Biochemist: The target is a dynein light chain from Mesangiospermae: MAEMIARNHCKNKQPLCRRKPLLPKSDKPDETTHNHRSKPSIMPLRQPQEDEVKLAALAITLNIRLRSADMPFAMQERALRHSRAVVDSADQRRPNPTILARSLKKEFDSVYVPAWHCVAGKSFGSFVTHSPGGFVYFSVDSLSFLLFKTEVHVISQSIQKS

The starting nanobody, numbered sequentially along its chain, is: QVQLQESGGGTVQPGGSLKLSCSAAPEIARSIYVMGWFRQAPGQEREFVAGIRWQKGSTYYADSVKGRFTISRDNAMNAVYLQMNSVKAEDTAVYYCAALGRRFRNANPETDNYWGQGTQVTVSS

Predicted starting complex, target first:
């Protein structure tokens, strides 16, 4: 459960406004100048400890403040990258938090199982109950994102009793 | 005051070795969560090189340096090191020490990013 109160004041002392996927490519550079000999690269198993460092490096690169999470690292990475991208592409002096929150929520509903919910804003308090593994809270510049999952079940009730 | 201080930069021949050091000021050292190195060549964006999880010691490397560079830490000295072996011309860059600190403030976690001033590494014949 997240009990944190979000504060959106980013005190970045370094000019890290340029966005580039500075995380190293973990995939092979596949150049196919071969003749009936193809050696597919077997991706090494990713160790959880490496994921922690990779996520921290990403946060530093993207000027994102990691707040709290109960979420697999790969999903956290997606949330950070998507949020940085939509904030950067908003091309406004004042991004609309509702549109940004909807974008992140829709991305997660699309890629993972619904139902995801997202709150975005510069300053808000929140307490939420979430599905295990379905919670992340972070700030992109001065804007905080709270993304969490709940289980939604449709309950059909029959009232036909003779 | 300076919160991260790099040293050890200089000129090295291709195939050679160089060791970079970065020390963290005492006022931030207890909060360090991850520490590492980025680099920026002229006309390029800054890129990640290597990082280390402070307490656990786990590491992560950019593909371009994996197998050639080794990151290590000395918790007693509040320092991180980058051993650069088999250097190539493409390793020429300004190398920046960076750290992610985590503190709790009024029961809220806060993270702060710290950067050093940079140290030049030049690989030249």
């Amino acid at each position: 459960m997240a009990e944190m109160i979000a504060r959106n004041h980013c005190k970045n002392k370094q000019p890290l406004c340029r966005r580039k996927p500075l995380l190293p490519k973990s995939d092979k550079p596949d150049e196919t100048t071969h003749n009936h000999r193809s050696k597919p690269s077997i991706m090494p198993l990713r160790q959880p400890q490496e994921d922690e460092v990779k996520l921290a490096a990403l946060a530093i690169t993207l000027n994102i403040r990691l707040r709290s999470a109960d979420m697999p690292f790969a999903m956290q990475e997606r949330a950070l990258r998507h949020s940085r991208a939509v904030v950067d592409s908003a091309d406004q002096r004042r991004p609309n938090p509702t549109i940004l929150a909807r974008s992140l929520k829709k991305e997660f509903d699309s890629v993972y199982v619904p139902a995801w919910h997202c709150v975005a804003g510069k300053s808000f308090g929140s307490f939420v109950t979430h599905s295990p593994g379905g919670f992340v809270y972070f700030s992109v510049d001065s804007l905080s994102f709270l993304l969490f999952k709940t289980e939604v079940h449709v309950i059909s009730q029959s009232i036909q009793k003779s | 005051q300076v919160q991260l201080q790099e040293s050890g930069g200089g000129t090295v021949q291709p195939g050679g070795s160089l060791k970079l050091s970065c020390s963290a000021a005492p006022e931030i050292a207890r909060s360090i969560y991850v520490m590492g190195w980025f680099r920026q060549a002229p006309g390029q964006e800054r890129e990640f090189v290597a990082g280390i999880r402070w307490q656990k010691g786990s590491t992560y490397y950019a593909d371009s340096v994996k197998g050639r560079f080794t990151i290590s830490r000395d918790n007693a000295m509040n320092a991180v090191y980058l051993q650069m072996n088999s250097v190539k011309a493409e390793d020429t860059a300004v190398y920046y020490c960076a750290a992610l600190g985590r503190r709790f403030r009024n029961a809220n976690p806060e993270t702060d990013n710290y950067w050093g001033q940079g140290t030049q590494v030049t690989v030249s014949s």

Structural biologist: All structures and binding effects here are model predictions, not experimental findings.

Biochemist: What do S58T in CDR2 and T111V in CDR3 do together?

Structural biologist: The mutant ranks better and becomes the reference. T58 keeps serine's contact with target Q49 and also reaches E50. V111 lacks the hydroxyl of threonine, and trades contact and a backbone hydrogen bond with target L66 for contact with R65. The pose shifts, and binder N113 gains a hydrogen bond to the target's I64 backbone. Neither substitution can be credited alone.

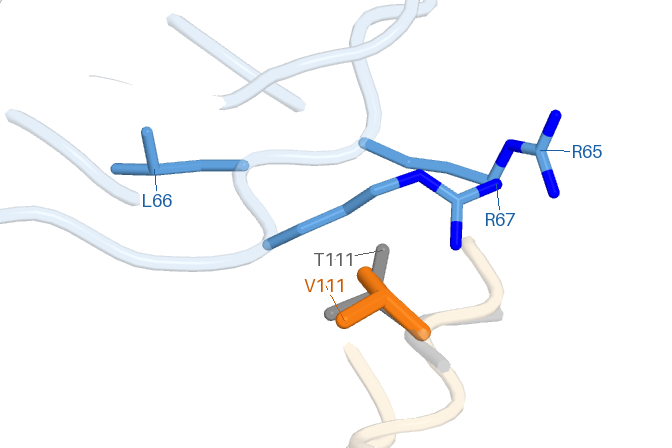
T111V near target R65, L66 and R67, with the old side chain gray, the new one orange and target residues blue. These views use one predicted model apiece and draw its polar contacts as dashes; the discussion ignores those that don't recur across predictions.

Biochemist: What about P109R with N113S, both in CDR3?

Structural biologist: That pair ranks far worse. P109 only grazes target R67, whereas N113 rests against I60 and bonds to the I64 backbone. The mutant cannot be placed reliably, so its contacts are unknown.

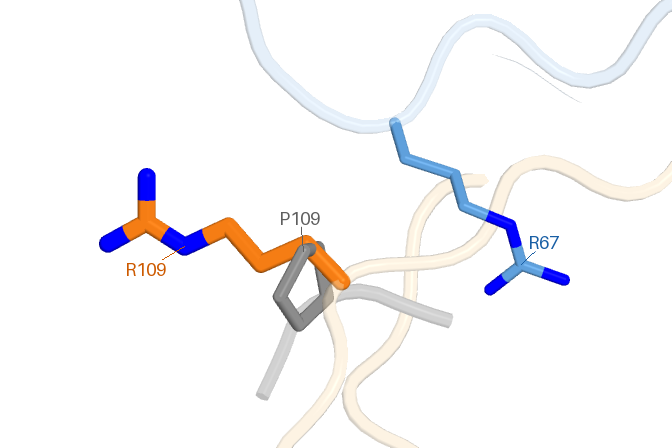
P109R near target R67, overlaid on the reference pose.

Biochemist: And T58D in CDR2?

Structural biologist: Predicted affinity is lower. Aspartate keeps target Q49 but loses E50, and the salt bridge from binder K56 to target E52 disappears. A negative charge probably sits poorly near these glutamates.

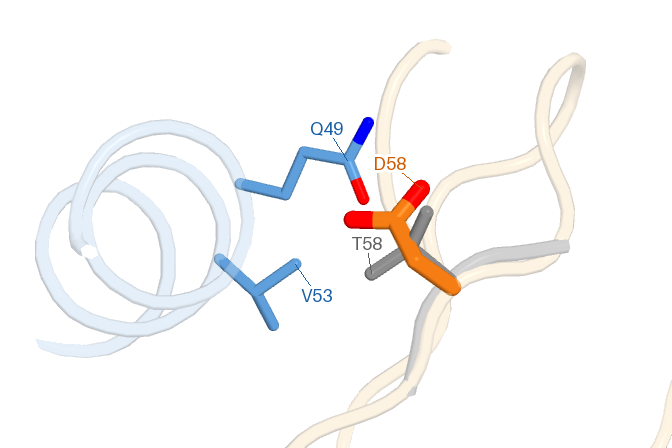
T58D near target Q49 and V53, with the old binder overlaid on the new pose.

Biochemist: How does A98R with A99T, at the start of CDR3, fare?

Structural biologist: It is expected to be a much weaker binder. Both alanines lie at the edge of target I60, and their replacement leaves no trustworthy pose. Crowding is plausible, but either substitution could be responsible.

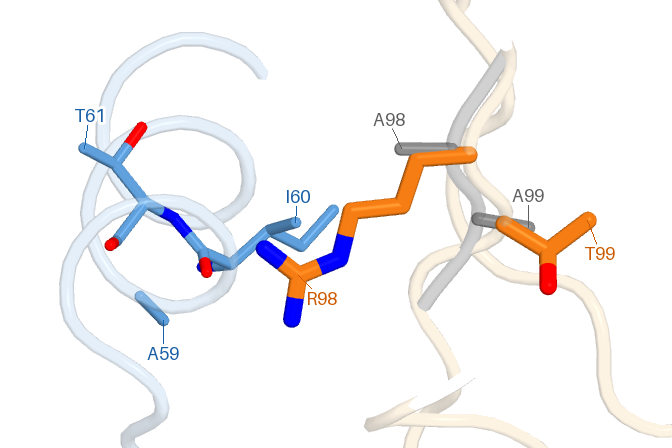
A98R and A99T near target A59, I60 and T61, overlaid on the reference pose.

Biochemist: What does N113V do?

Structural biologist: It is predicted to diminish binding sharply, and the binding mode becomes uncertain. Valine could suit target I60, but its branched, nonpolar side chain cannot form hydrogen bonds as asparagine's can, which may matter beside the I64 backbone.

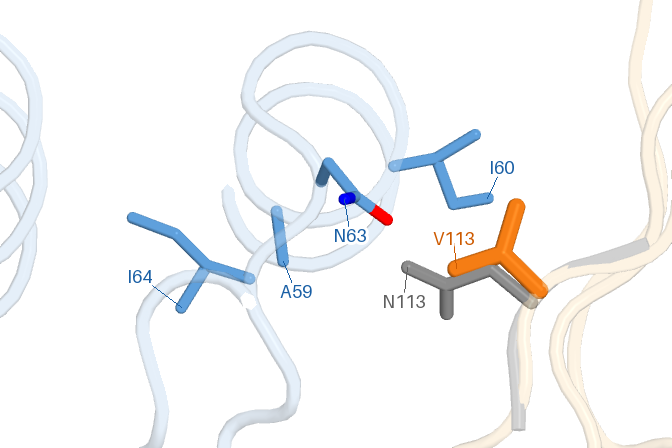
N113V near target A59, I60, N63 and I64, overlaid on the reference pose.

Biochemist: And N113Y?

Structural biologist: Tyrosine is far inferior by the score, with no dependable placement. Its long aromatic side chain may not fit where asparagine lies between target I60 and I64.

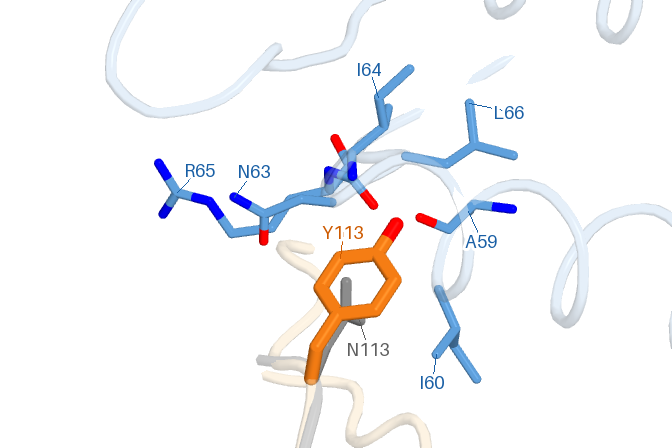
N113Y near target A59, I60 and N63 to L66, overlaid on the reference pose.

Biochemist: What happens with P109R alone?

Structural biologist: Predicted affinity is essentially unchanged, so the reference stays. In a shifted pose, arginine turns proline's glancing contact with target R67 into a fuller one and hydrogen-bonds to its backbone, for no net gain. This points to N113S as the likely problem in the earlier pair.

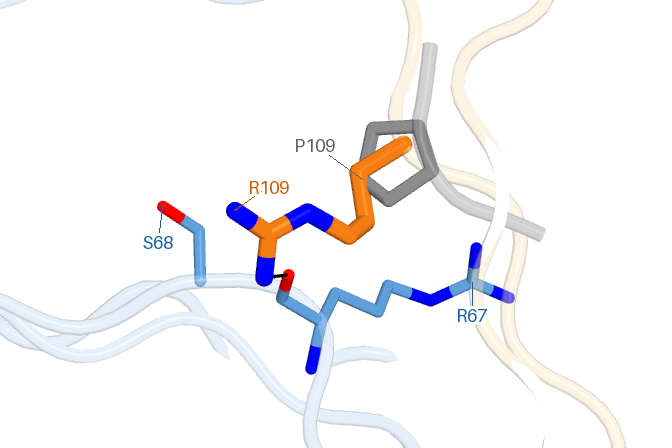
P109R near target R67 and S68.

Biochemist: What about A98W?

Structural biologist: It ranks far worse, and no convincing complex emerges. Alanine just brushes target I60, and there is probably no room for an indole, either against that helix or within the nanobody.

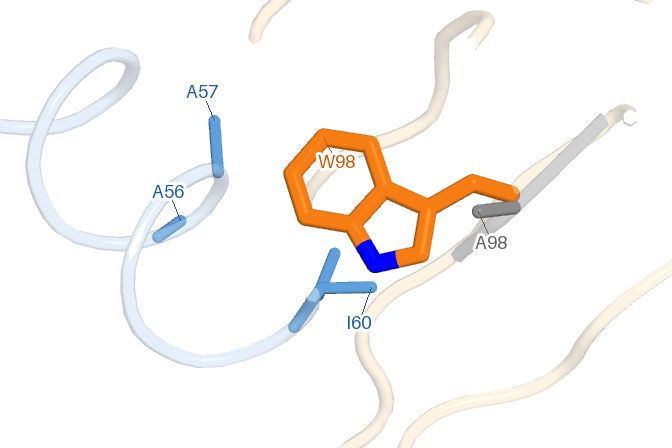
A98W near target A56, A57 and I60, overlaid on the reference pose.

Biochemist: How does L100E in CDR3 compare?

Structural biologist: It is predicted to boost binding and is carried forward. Leucine touches target A56 and I60; glutamate keeps only I60, while binder V34 gains contact with target V53. No salt bridge appears, so the contacts do not clearly explain why a charge helps beside this nonpolar patch.

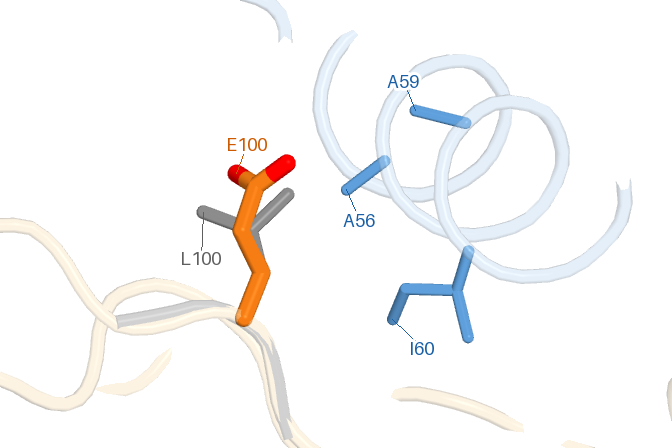
L100E near target A56, A59 and I60, with the old binder overlaid on the new pose.

Biochemist: And G51R in CDR2 with V111Q?

Structural biologist: Predicted affinity is much lower, and the pose is unresolved. In this reference, G51 skims target V53, while V111 lies against R65 and R67. Arginine might crowd the helix, or glutamine might disturb valine's fit; the pair cannot distinguish these.

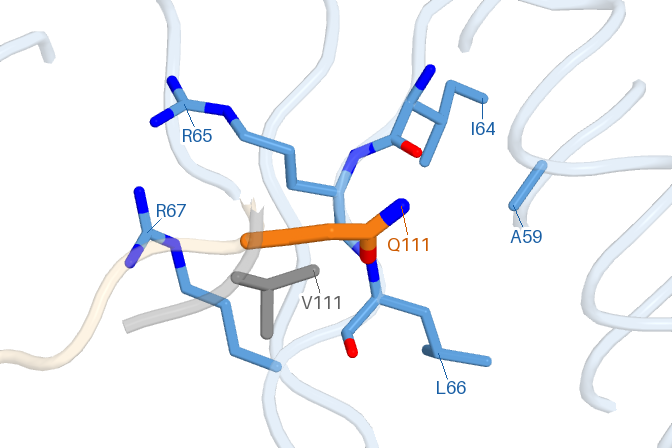
V111Q near target A59 and I64 to R67, overlaid on the reference pose.

Biochemist: What does N108D do in CDR3?

Structural biologist: It ranks about level and is not kept. Asparagine hardly reaches target Q14, and aspartate has no consistent partner. The pose moves and binder R102 hydrogen-bonds to the target backbone at L66 and R67, without an overall benefit.

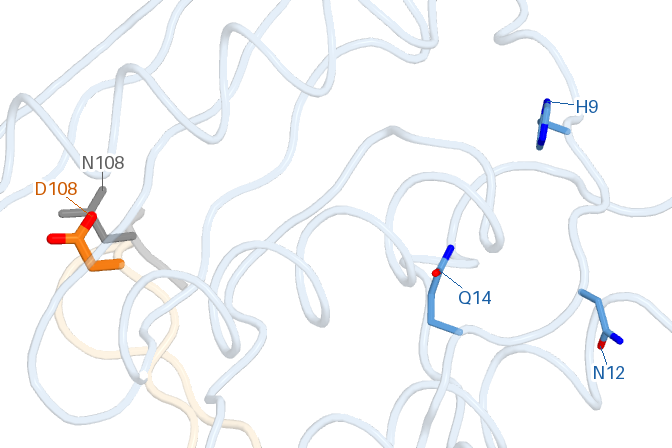
N108D near target H9, N12 and Q14.

Biochemist: How about Y60W in CDR2 with N106R in CDR3?

Structural biologist: The mutant is far inferior by the score. Tyrosine spans target E50, V53 and K54; tryptophan loses E50 in a shifted pose, though binder Y33 gains a hydrogen bond to target E52. Neither residue at 106 steadily contacts the target. That makes the larger ring the likelier cause, although it is not isolated.

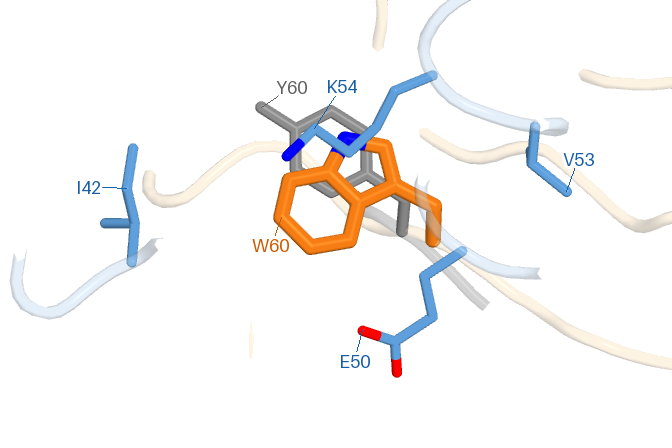
Y60W near target I42, E50, V53 and K54.

Biochemist: What about V111E?

Structural biologist: It is expected to be a far weaker binder. Glutamate might seem a natural partner for target R65 and R67, yet it loses valine's contacts with both and finds no stable replacement. The pose shifts, and a hydrogen bond from binder Y33 to target E52 does not compensate. Compact shape seems to matter more here than opposite charge.

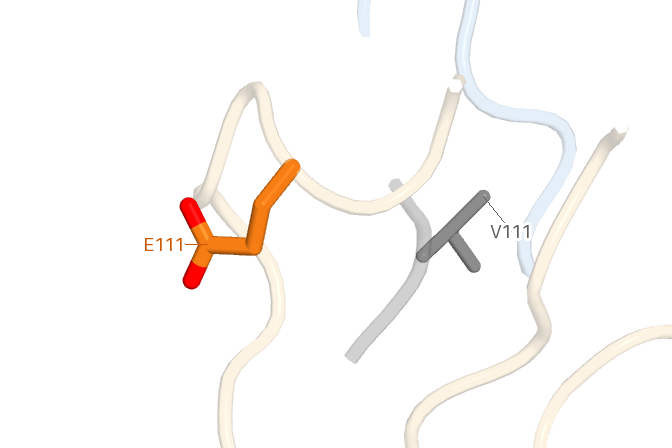
V111E with the old binder overlaid on the new pose and no target residue close enough to draw.

Biochemist: And A98G?

Structural biologist: Predicted affinity holds steady, and the reference is retained. Glycine, like alanine, only skirts target I60, while a shift in pose lets binder K56 form a salt bridge with target D27. Position 98 apparently needs little more than smallness.

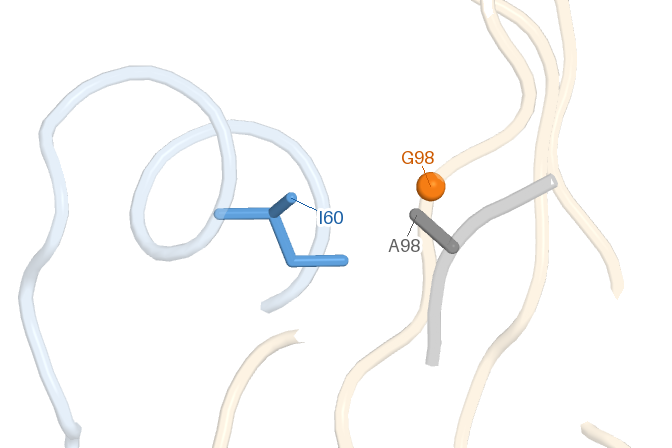
A98G near target I60.

Biochemist: How does N113W fare?

Structural biologist: It ranks far worse, with no credible pose. Tryptophan can donate a hydrogen bond, but is probably too bulky for asparagine's place by target I60 and I64.

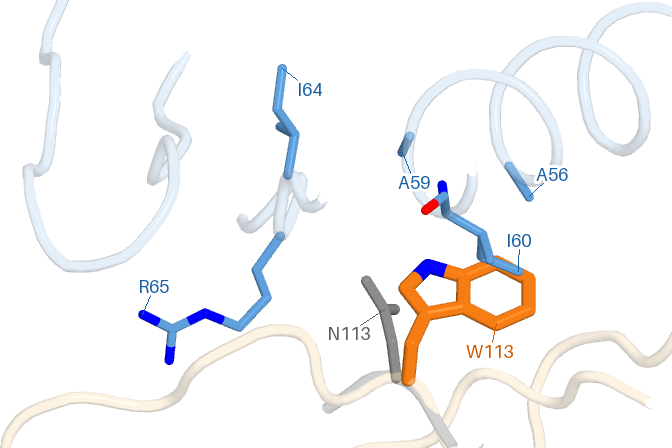
N113W near target A56, A59, I60, I64 and R65, overlaid on the reference pose.

Biochemist: What do R53L in CDR2 and P109L do together?

Structural biologist: They are roughly equal to the reference by the score and are not adopted. L53 exchanges arginine's salt bridge with target E52 for close contact with E52 and V53. Position 109 moves from target L16 to R67, and binder Y33 touches and hydrogen-bonds to E52 as the pose shifts. Meanwhile binder V34 loses V53, V111 loses R67, and N113 loses its bond to I64. Gains and losses seem to cancel.

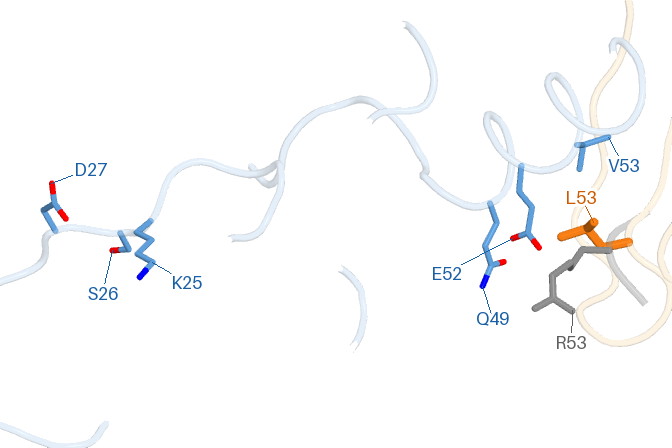
R53L near target K25, S26, D27, Q49, E52 and V53.

Biochemist: And N113H?

Structural biologist: Predicted affinity is higher, making this the reference. In a shifted pose, histidine keeps target I60 and adds A59, without asparagine's bond to I64. That bond is therefore dispensable. A modest, flat, polar side chain may be what fits, which would also account for valine, tyrosine and tryptophan.

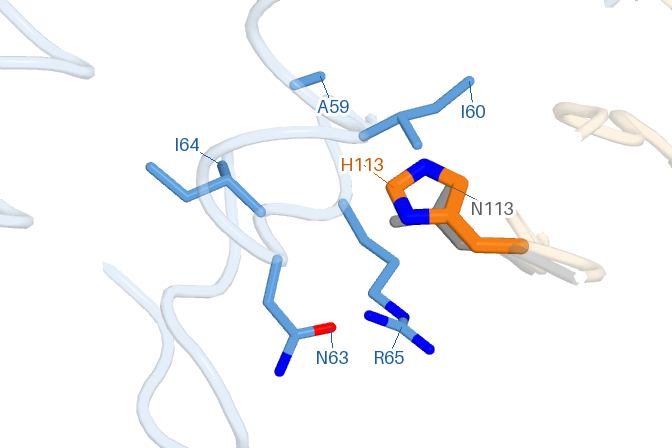
N113H near target A59, I60, N63, I64 and R65.

Biochemist: Which design is best overall?

Structural biologist: The one carrying S58T, L100E, T111V and N113H. It ranks far better than the start, and its interface is predicted with confidence. Its sequence is: QVQLQESGGGTVQPGGSLKLSCSAAPEIARSIYVMGWFRQAPGQEREFVAGIRWQKGTTYYADSVKGRFTISRDNAMNAVYLQMNSVKAEDTAVYYCAAEGRRFRNANPEVDHYWGQGTQVTVSS

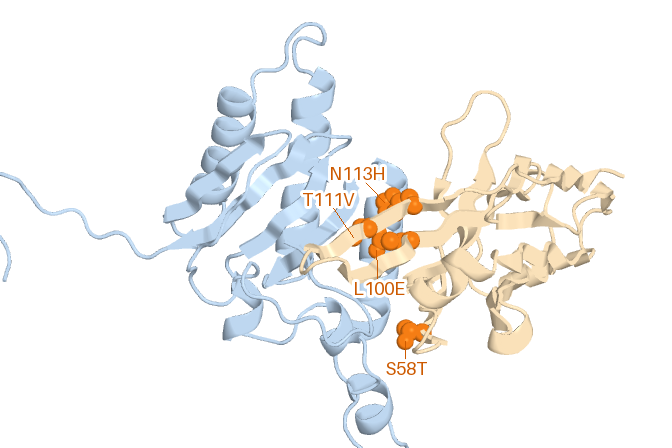
The final complex, with the target pale blue, the binder pale orange and the side chains that differ from the start as orange spheres.

Biochemist: What does this target want from a binder?

Structural biologist: The predictions favor covering its helix from Q49 to T61. Target I60 is the hub, met by binder F38, E100, H113 and W115, while binder Y33, V34 and F48 cover the nonpolar patch of V53, A56 and A57. At the acidic end, binder R53 and K56 form salt bridges with target E52, though R53 can be replaced alongside P109L without predicted loss. Neutral T58 meets target Q49 and E50, and Y60 lies across E50, V53 and K54.

In CDR3, they favor a small residue at 98, glutamate over leucine at 100, compact valine at 111 against the target's R65 and R67, and histidine at 113, with asparagine second. Positions 108 and 109 look tolerant. They argue against aspartate at 58, glutamate at 111, bulk at 98, and valine or large aromatics at 113, and less firmly against serine at 113 and tryptophan at 60. An added hydrogen bond or salt bridge does not by itself ensure higher predicted affinity.